# Nanobody variants against a DUF2267 domain-containing protein from Cyanophyceae

Target: MVKLFNSRSLASRQTAEKSIRATFEVLANRMYGDEAKDLAAQIPEELGQYLRGHEGENGTYMSLDEFYSAIADKAGIEVTEARDQVRAIFAVIEEAVTPGQFNHLRTNLSDEYAELFPARGAASGR

Starting nanobody (numbered sequentially along the chain): QVQLVESGGALVQPGGSLRLSCAASGFTSTVYLMRWYRQAPGKEREWVAGMLSGISVTSYEDSVKGRFTISRDDARNTVYLQMNSLKPEDTAVYYCNVYLGRDYWGQGTQVTVSS

Co-folded model of the target and the binder:
Amino acid sequence: MVKLFNSRSLASRQTAEKSIRATFEVLANRMYGDEAKDLAAQIPEELGQYLRGHEGENGTYMSLDEFYSAIADKAGIEVTEARDQVRAIFAVIEEAVTPGQFNHLRTNLSDEYAELFPARGAASGR
Amino acid sequence: QVQLVESGGALVQPGGSLRLSCAASGFTSTVYLMRWYRQAPGKEREWVAGMLSGISVTSYEDSVKGRFTISRDDARNTVYLQMNSLKPEDTAVYYCNVYLGRDYWGQGTQVTVSS
């Protein structure tokens, strides 16, 4: 059986990968200390790979709006789209890491980023 | 307008298998979180499995690991939940969820595991 190439599916996947990479690269620059290394150790390699290689470049202050704008620029998307995608990616991070690691990330990014760390009740589960 | 339509719920015997489907439409982002939740009578809705669009990153609640598999057909924009080795405890209404800036929910499909 021969699997035929689907250009729409390939382009969509490539676009998604660009946005995901942009998110983690900007996140790696924003995080302080060894947080990127600690986070990469707990998330799937498909995501964690984008956190590596930034060890001398981290600790750059960014407001939340600047964070979204930097991601939007890198990904070639609108800021509102970047915000929505980043929120989905952080939900994945929450599902992948221990509650303690997720709280450490929240503290590392400060209260400015609170909308990425909503208080989840029992109904949300993980 | 975002629409999520679940299907595939049925009555099955313990140890049986079932595949749920969720047809998704009405959004254009290439990055979003697809999830399955379930709610048993008298209980709170609980997360079951999740999958990030565009990349093969999946996650599962501990009680379903090794038995349930989430997957996606990109061409049909359809998410599946393959459920194997079903137990009476898996009886619930199963809801498809998409998270993109906010939660979008389907109306649910009933799964009943009983002799």

All structures and outcomes below are computational predictions, not measurements, and may not reflect real binding.

## 1. G50S

The first variant carries G50S and is predicted to bind more tightly than the starting design. In CDR2, G50 only grazes target E95, whereas the serine hydroxyl hydrogen-bonds to it. A small, neutral donor suits this carboxylate and probably outweighs the lost contact between binder I55 and target E46. G50S is carried forward.

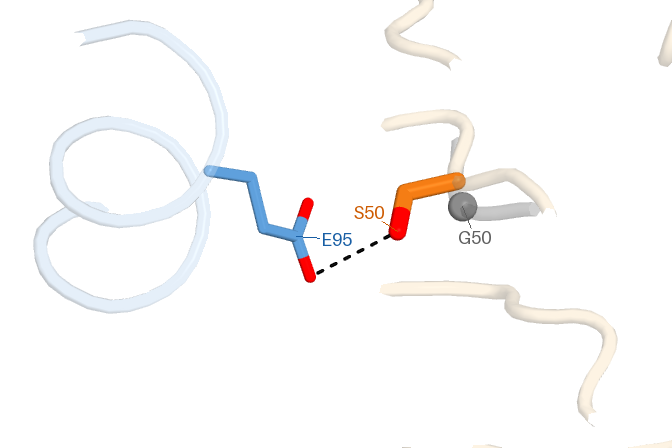
G50S beside target E95, with the old side chain in gray, the new in orange and target residues in blue. In every panel, a dashed line is a polar contact in that particular model; the text goes by what most predictions agree on, which may be fewer bonds.

## 2. V31Y/Y99N

Placed in the best design so far, V31Y/Y99N sharply weakens predicted binding. Before the edits, V31 in CDR1 lies against target A16, I20, Q85 and I89, and Y99 in CDR3 against target R87, A88 and A91. The variant has no reliable pose. Tyrosine may crowd the first site and asparagine may cover too little of the second, but the effects cannot be separated. Neither edit is kept.

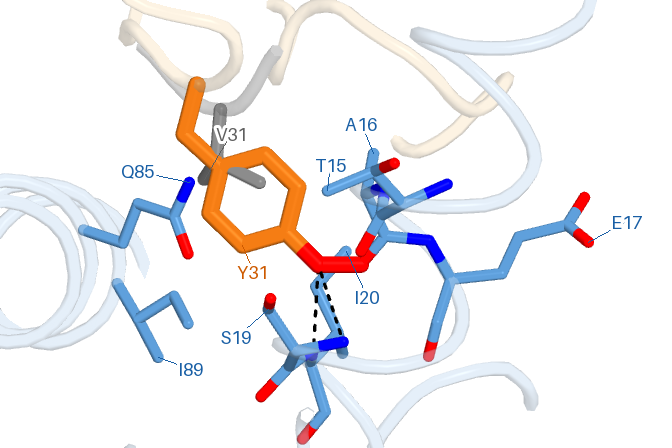
V31Y with target A16, I20, Q85, I89 and nearby residues.

## 3. I55L

Compared with the best design so far, I55L is expected to bind about equally well. Leucine preserves this CDR2 position's contact with target I20 and also reaches E17. The two isomers seem to supply similar hydrophobic surface, and I55 stays.

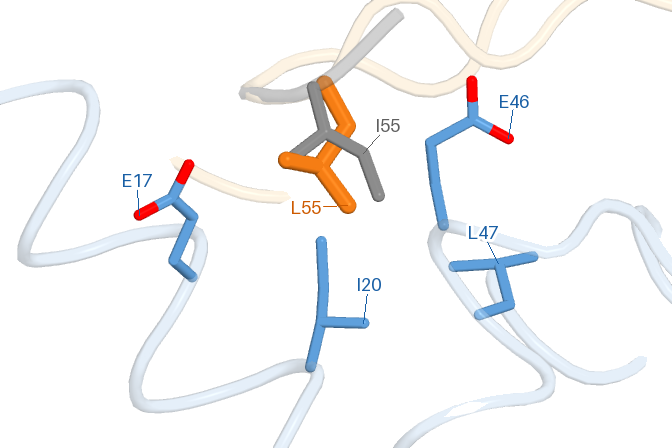
I55L with target E17, I20, E46 and L47.

## 4. S29N

With S29N, predicted binding is about as tight as that of the best design so far. In CDR1, S29 hydrogen-bonds to target Q85, while asparagine only brushes E81 and D84. Binder L100 also loses its packing against target D84. Both lost contacts appear dispensable, but the edit offers no gain and is dropped.

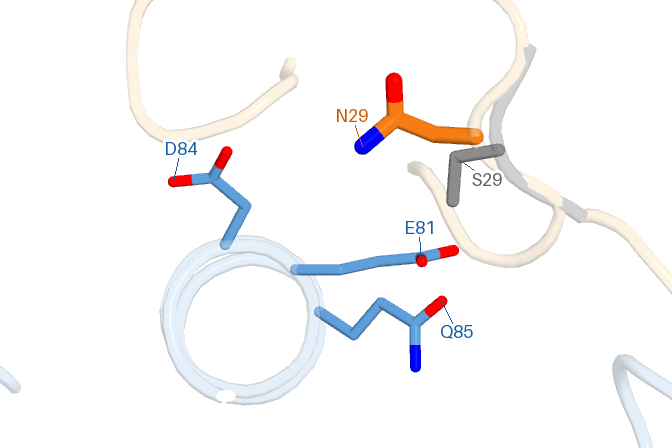
S29N with target E81, D84 and Q85.

## 5. G54T/Y99L

Adding G54T/Y99L to the best design so far shifts predicted binding favorably. In CDR2, G54 lightly touches target R13 and A16, and T54 forms a backbone hydrogen bond to R13. In CDR3, leucine retains the tyrosine's packing against target R87 and A88 but gives up A91, so an aromatic ring seems unnecessary. The gain could come from either edit, and both are carried forward.

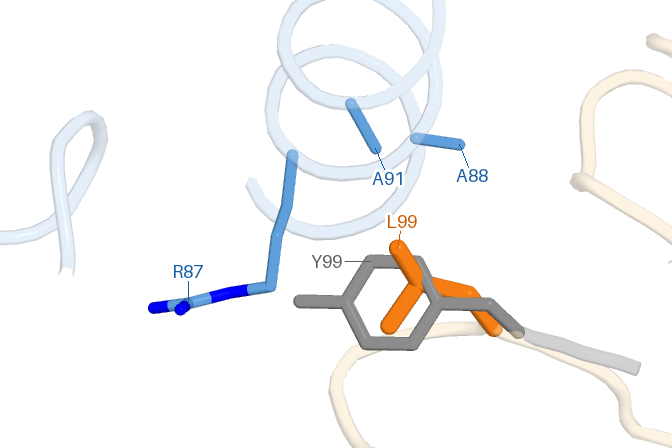
Y99L with target R87, A88 and A91.

## 6. T30I

Relative to the best design so far, T30I is modelled to bind about as well. In CDR1, threonine rests on target S12, T15 and A16, and isoleucine keeps the last two. Neighboring binder V31 loses target I89. The site appears to accept either β-branched residue, with or without a hydroxyl, and T30 stays.

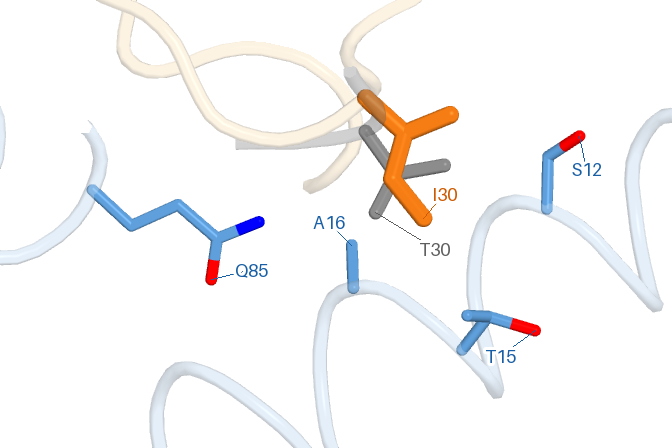
T30I with target S12, T15, A16 and Q85.

## 7. V31I

The V31I variant is predicted to be a looser binder than the best design so far. The pose shifts, and residue 31 leaves target A16, I20, Q85 and I89 for F5. Binder T30 loses target S12, T15 and A16, while binder Y32 and L33 pick up target Q85 and A88, respectively. In this sequence context, the extra carbon may be hard to accommodate without moving CDR1. V31 stays.

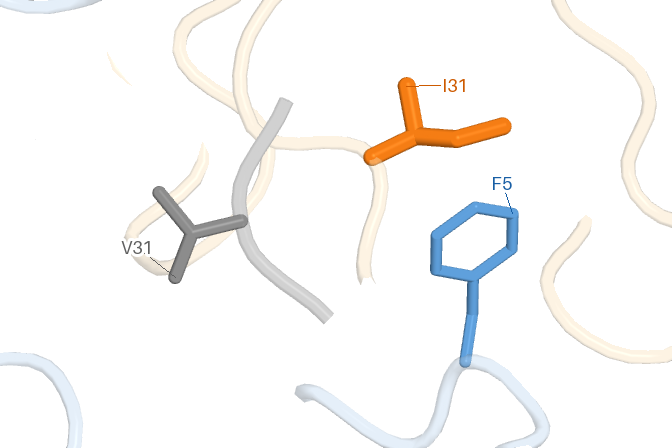
V31I with target F5, the old binder superimposed on the new pose.

## 8. S59G

Introducing S59G leaves predicted binding about level with the best design so far. Glycine removes a CDR2 hydrogen bond to target E95 and makes no stable contact of its own. Binder framework residue A75 also loses target F5. The hydrogen bond may be redundant, since binder R35 and S50 already engage E95. The edit is not kept.

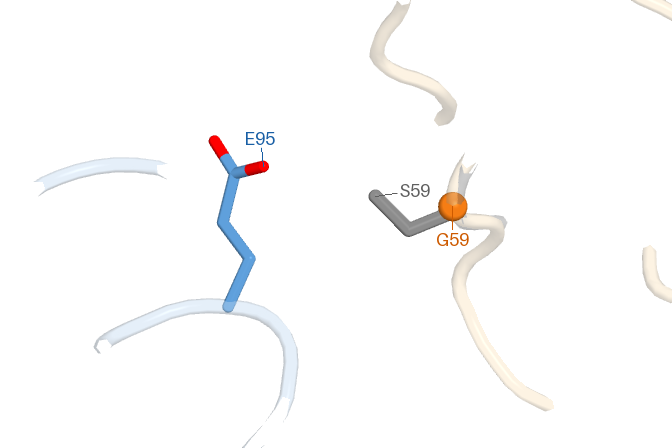
S59G with target E95.

## 9. V31I/I55L

Against the best design so far, V31I/I55L is predicted to bind far worse. The pose shifts, moving residue 31 from its usual site to target L4. Residue 55 leaves target E17 and I20 and only skims S7 and R13. Binder T30 loses its contacts, while binder Y32 packs against target E81 and Q85 and hydrogen-bonds to E81.

The displacement resembles that of V31I alone, but CDR2 now leaves I20 as well, which may explain the larger penalty. Both edits are dropped.

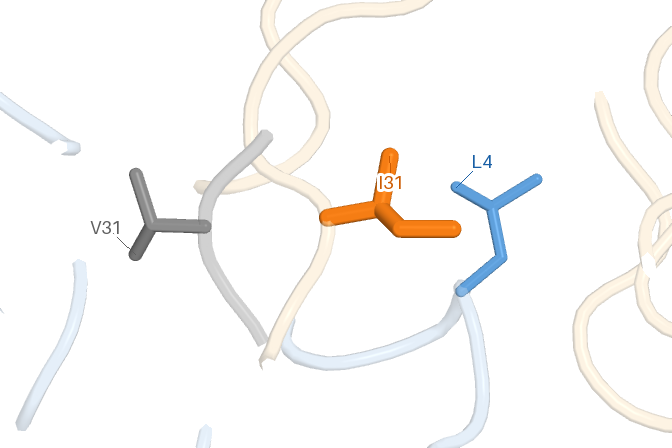
V31I with target L4, the old binder superimposed on the new pose.

## 10. S50D

S50D yields a much looser predicted binder than the best design so far. Aspartate replaces the serine's hydrogen bond to target E95 with a negative charge close to that carboxylate, and binder A75 loses target F5. Repulsion is the likely cause, consistent with the benefit of a neutral donor here. S50 stays.

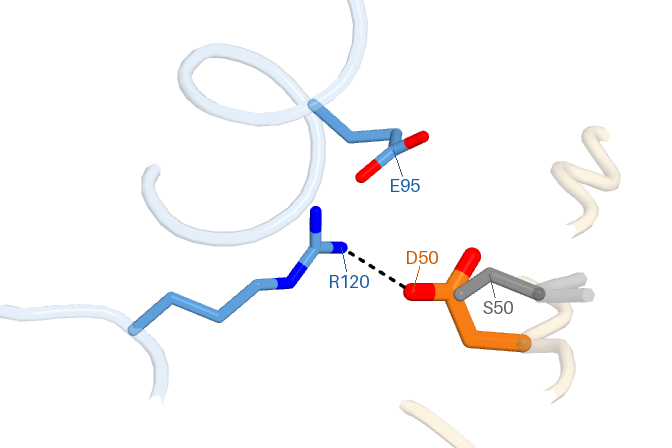
S50D with target E95 and R120.

## 11. L52I

In the best design so far, L52I strongly reduces predicted binding. Leucine at this CDR2 position contacts target V92, and isoleucine contacts both V92 and L47, so the contacts do not explain the loss. Branching nearer the backbone may fit the loop poorly. L52 stays.

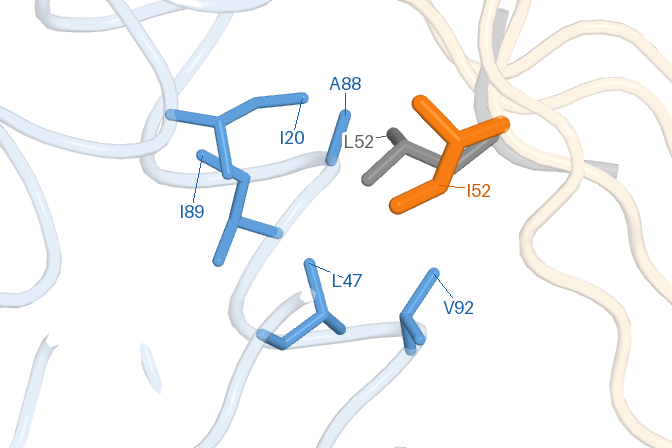
L52I with target I20, L47, A88, I89 and V92.

## 12. I55Y

Versus the best design so far, I55Y is expected to bind worse. Tyrosine keeps target E17 and I20, adds packing against target E46, L47 and Y50, and hydrogen-bonds to Y50 and the E46 backbone. Binder A75 loses target F5. The richer contacts leave the decline unexplained, although fitting a large polar ring may carry a cost that isoleucine and leucine avoid. I55 stays.

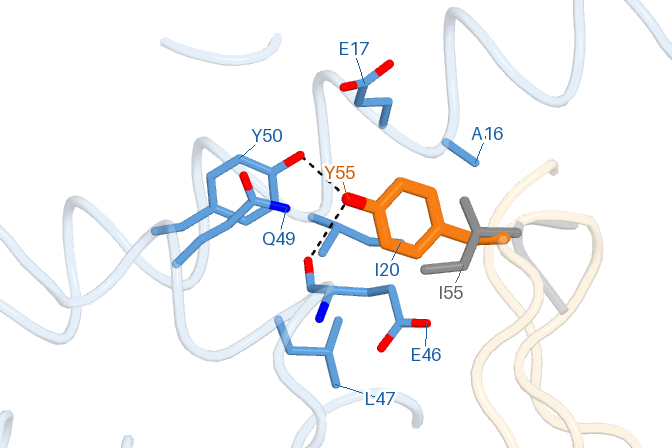
I55Y with target E17, I20, E46, L47, Y50 and nearby residues.

## 13. S29Y/R35I/S50D/L100H

The S29Y/R35I/S50D/L100H variant is predicted to bind far more loosely than the best design so far, and its pose is unresolved. Beforehand, S29 only brushes target E81 and Q85, and L100 target D84. R35 in CDR1, however, forms a salt bridge with target E95, to which S50 hydrogen-bonds. The variant removes the positive partner and adds an acid that is already unfavorable alone. That is a plausible cause, though the other edits may contribute. None is kept.

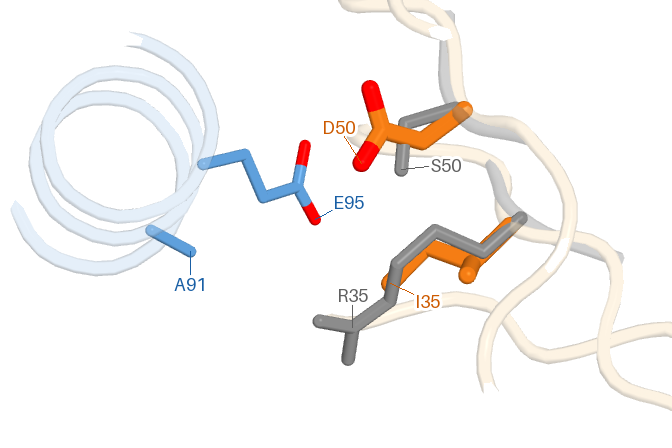
R35I and S50D with target A91 and E95, the variant superimposed on the earlier design's pose.

## 14. V31T/L33K/L100V/G101Y

Applied to the best design so far, V31T/L33K/L100V/G101Y shifts predicted binding very unfavorably, and no dependable pose emerges. Threonine adds polarity to the largely hydrophobic V31 site, and lysine puts a charge where L33 in CDR1 meets target A91 and V92. In CDR3, valine replaces a leucine that just reaches target D84, and tyrosine may disturb the backbone hydrogen bond from G101 to target R87. No edit can be singled out, and all are dropped.

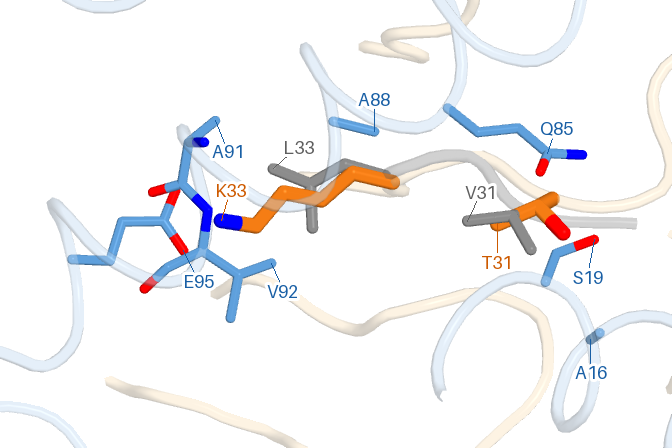
V31T and L33K with target A16, Q85, A91, V92 and nearby residues, the variant superimposed on the earlier design's pose.

## 15. T30I/V31I/S53T/T54G

Compared with the best design so far, T30I/V31I/S53T/T54G is predicted to bind better. I31 now stays against target A16, I20 and Q85, losing only I89, and I30 retains only target T15. CDR2 residue 53 makes no stable contact as serine or threonine. Restoring G54 trades the backbone hydrogen bond to target R13 for light contact with R13 and A16. Binder A75 loses target F5, and binder L99 loses target A88.

These thinner contacts do not account for the gain. The accompanying edits may reshape the loops enough to seat I31, but no single edit can be credited. All four are kept.

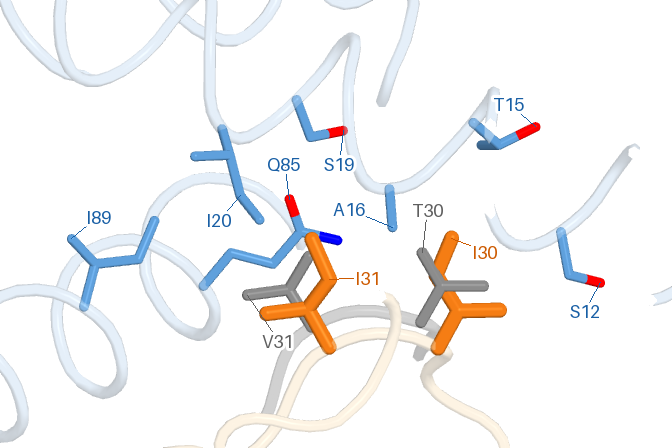
V31I and T30I with target T15, A16, I20, Q85 and nearby residues.

## Final design and target preferences

Variant 15 is the best design overall, differing from the start by T30I/V31I/G50S/S53T/Y99L. It is predicted to bind far better than the start, with a confidently modelled interface.

Final nanobody: QVQLVESGGALVQPGGSLRLSCAASGFTSIIYLMRWYRQAPGKEREWVASMLTGISVTSYEDSVKGRFTISRDDARNTVYLQMNSLKPEDTAVYYCNVLLGRDYWGQGTQVTVSS

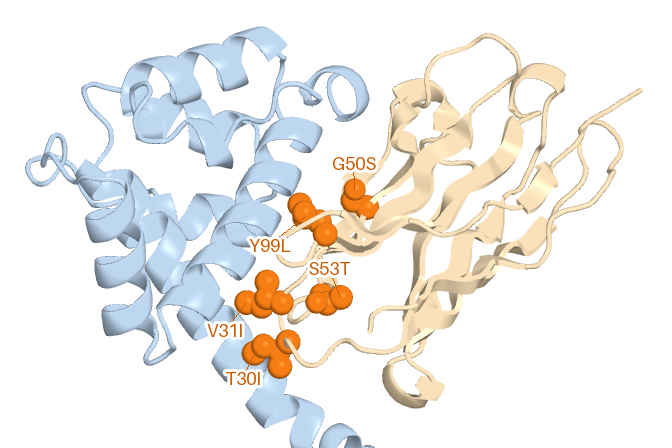
The final complex, with the target in pale blue, the binder in pale orange and side chains that differ from the start as orange spheres.

The predictions favor aliphatic side chains against the target's helices. Binder residue 31 covers target A16, I20 and Q85, with valine fitting and isoleucine depending on context. Binder L33 meets target A91 and V92, L52 meets V92, and isoleucine or leucine at 55 meets E17 and I20. In CDR3, L99 and the G101 backbone engage target R87.

At target E95, the favored arrangement is a positive charge from binder R35 and a small neutral donor at position 50, joined by framework W47. Only the serine's benefit is shown in isolation. Binder positions 29, 30 and 59 tolerate the single edits tried.

The predictions argue against an acid at binder position 50, isoleucine at 52, tyrosine at 55, and edits that pull CDR1 away from target A16 and I20. They favor a close fit and compatible charge over simply adding contacts.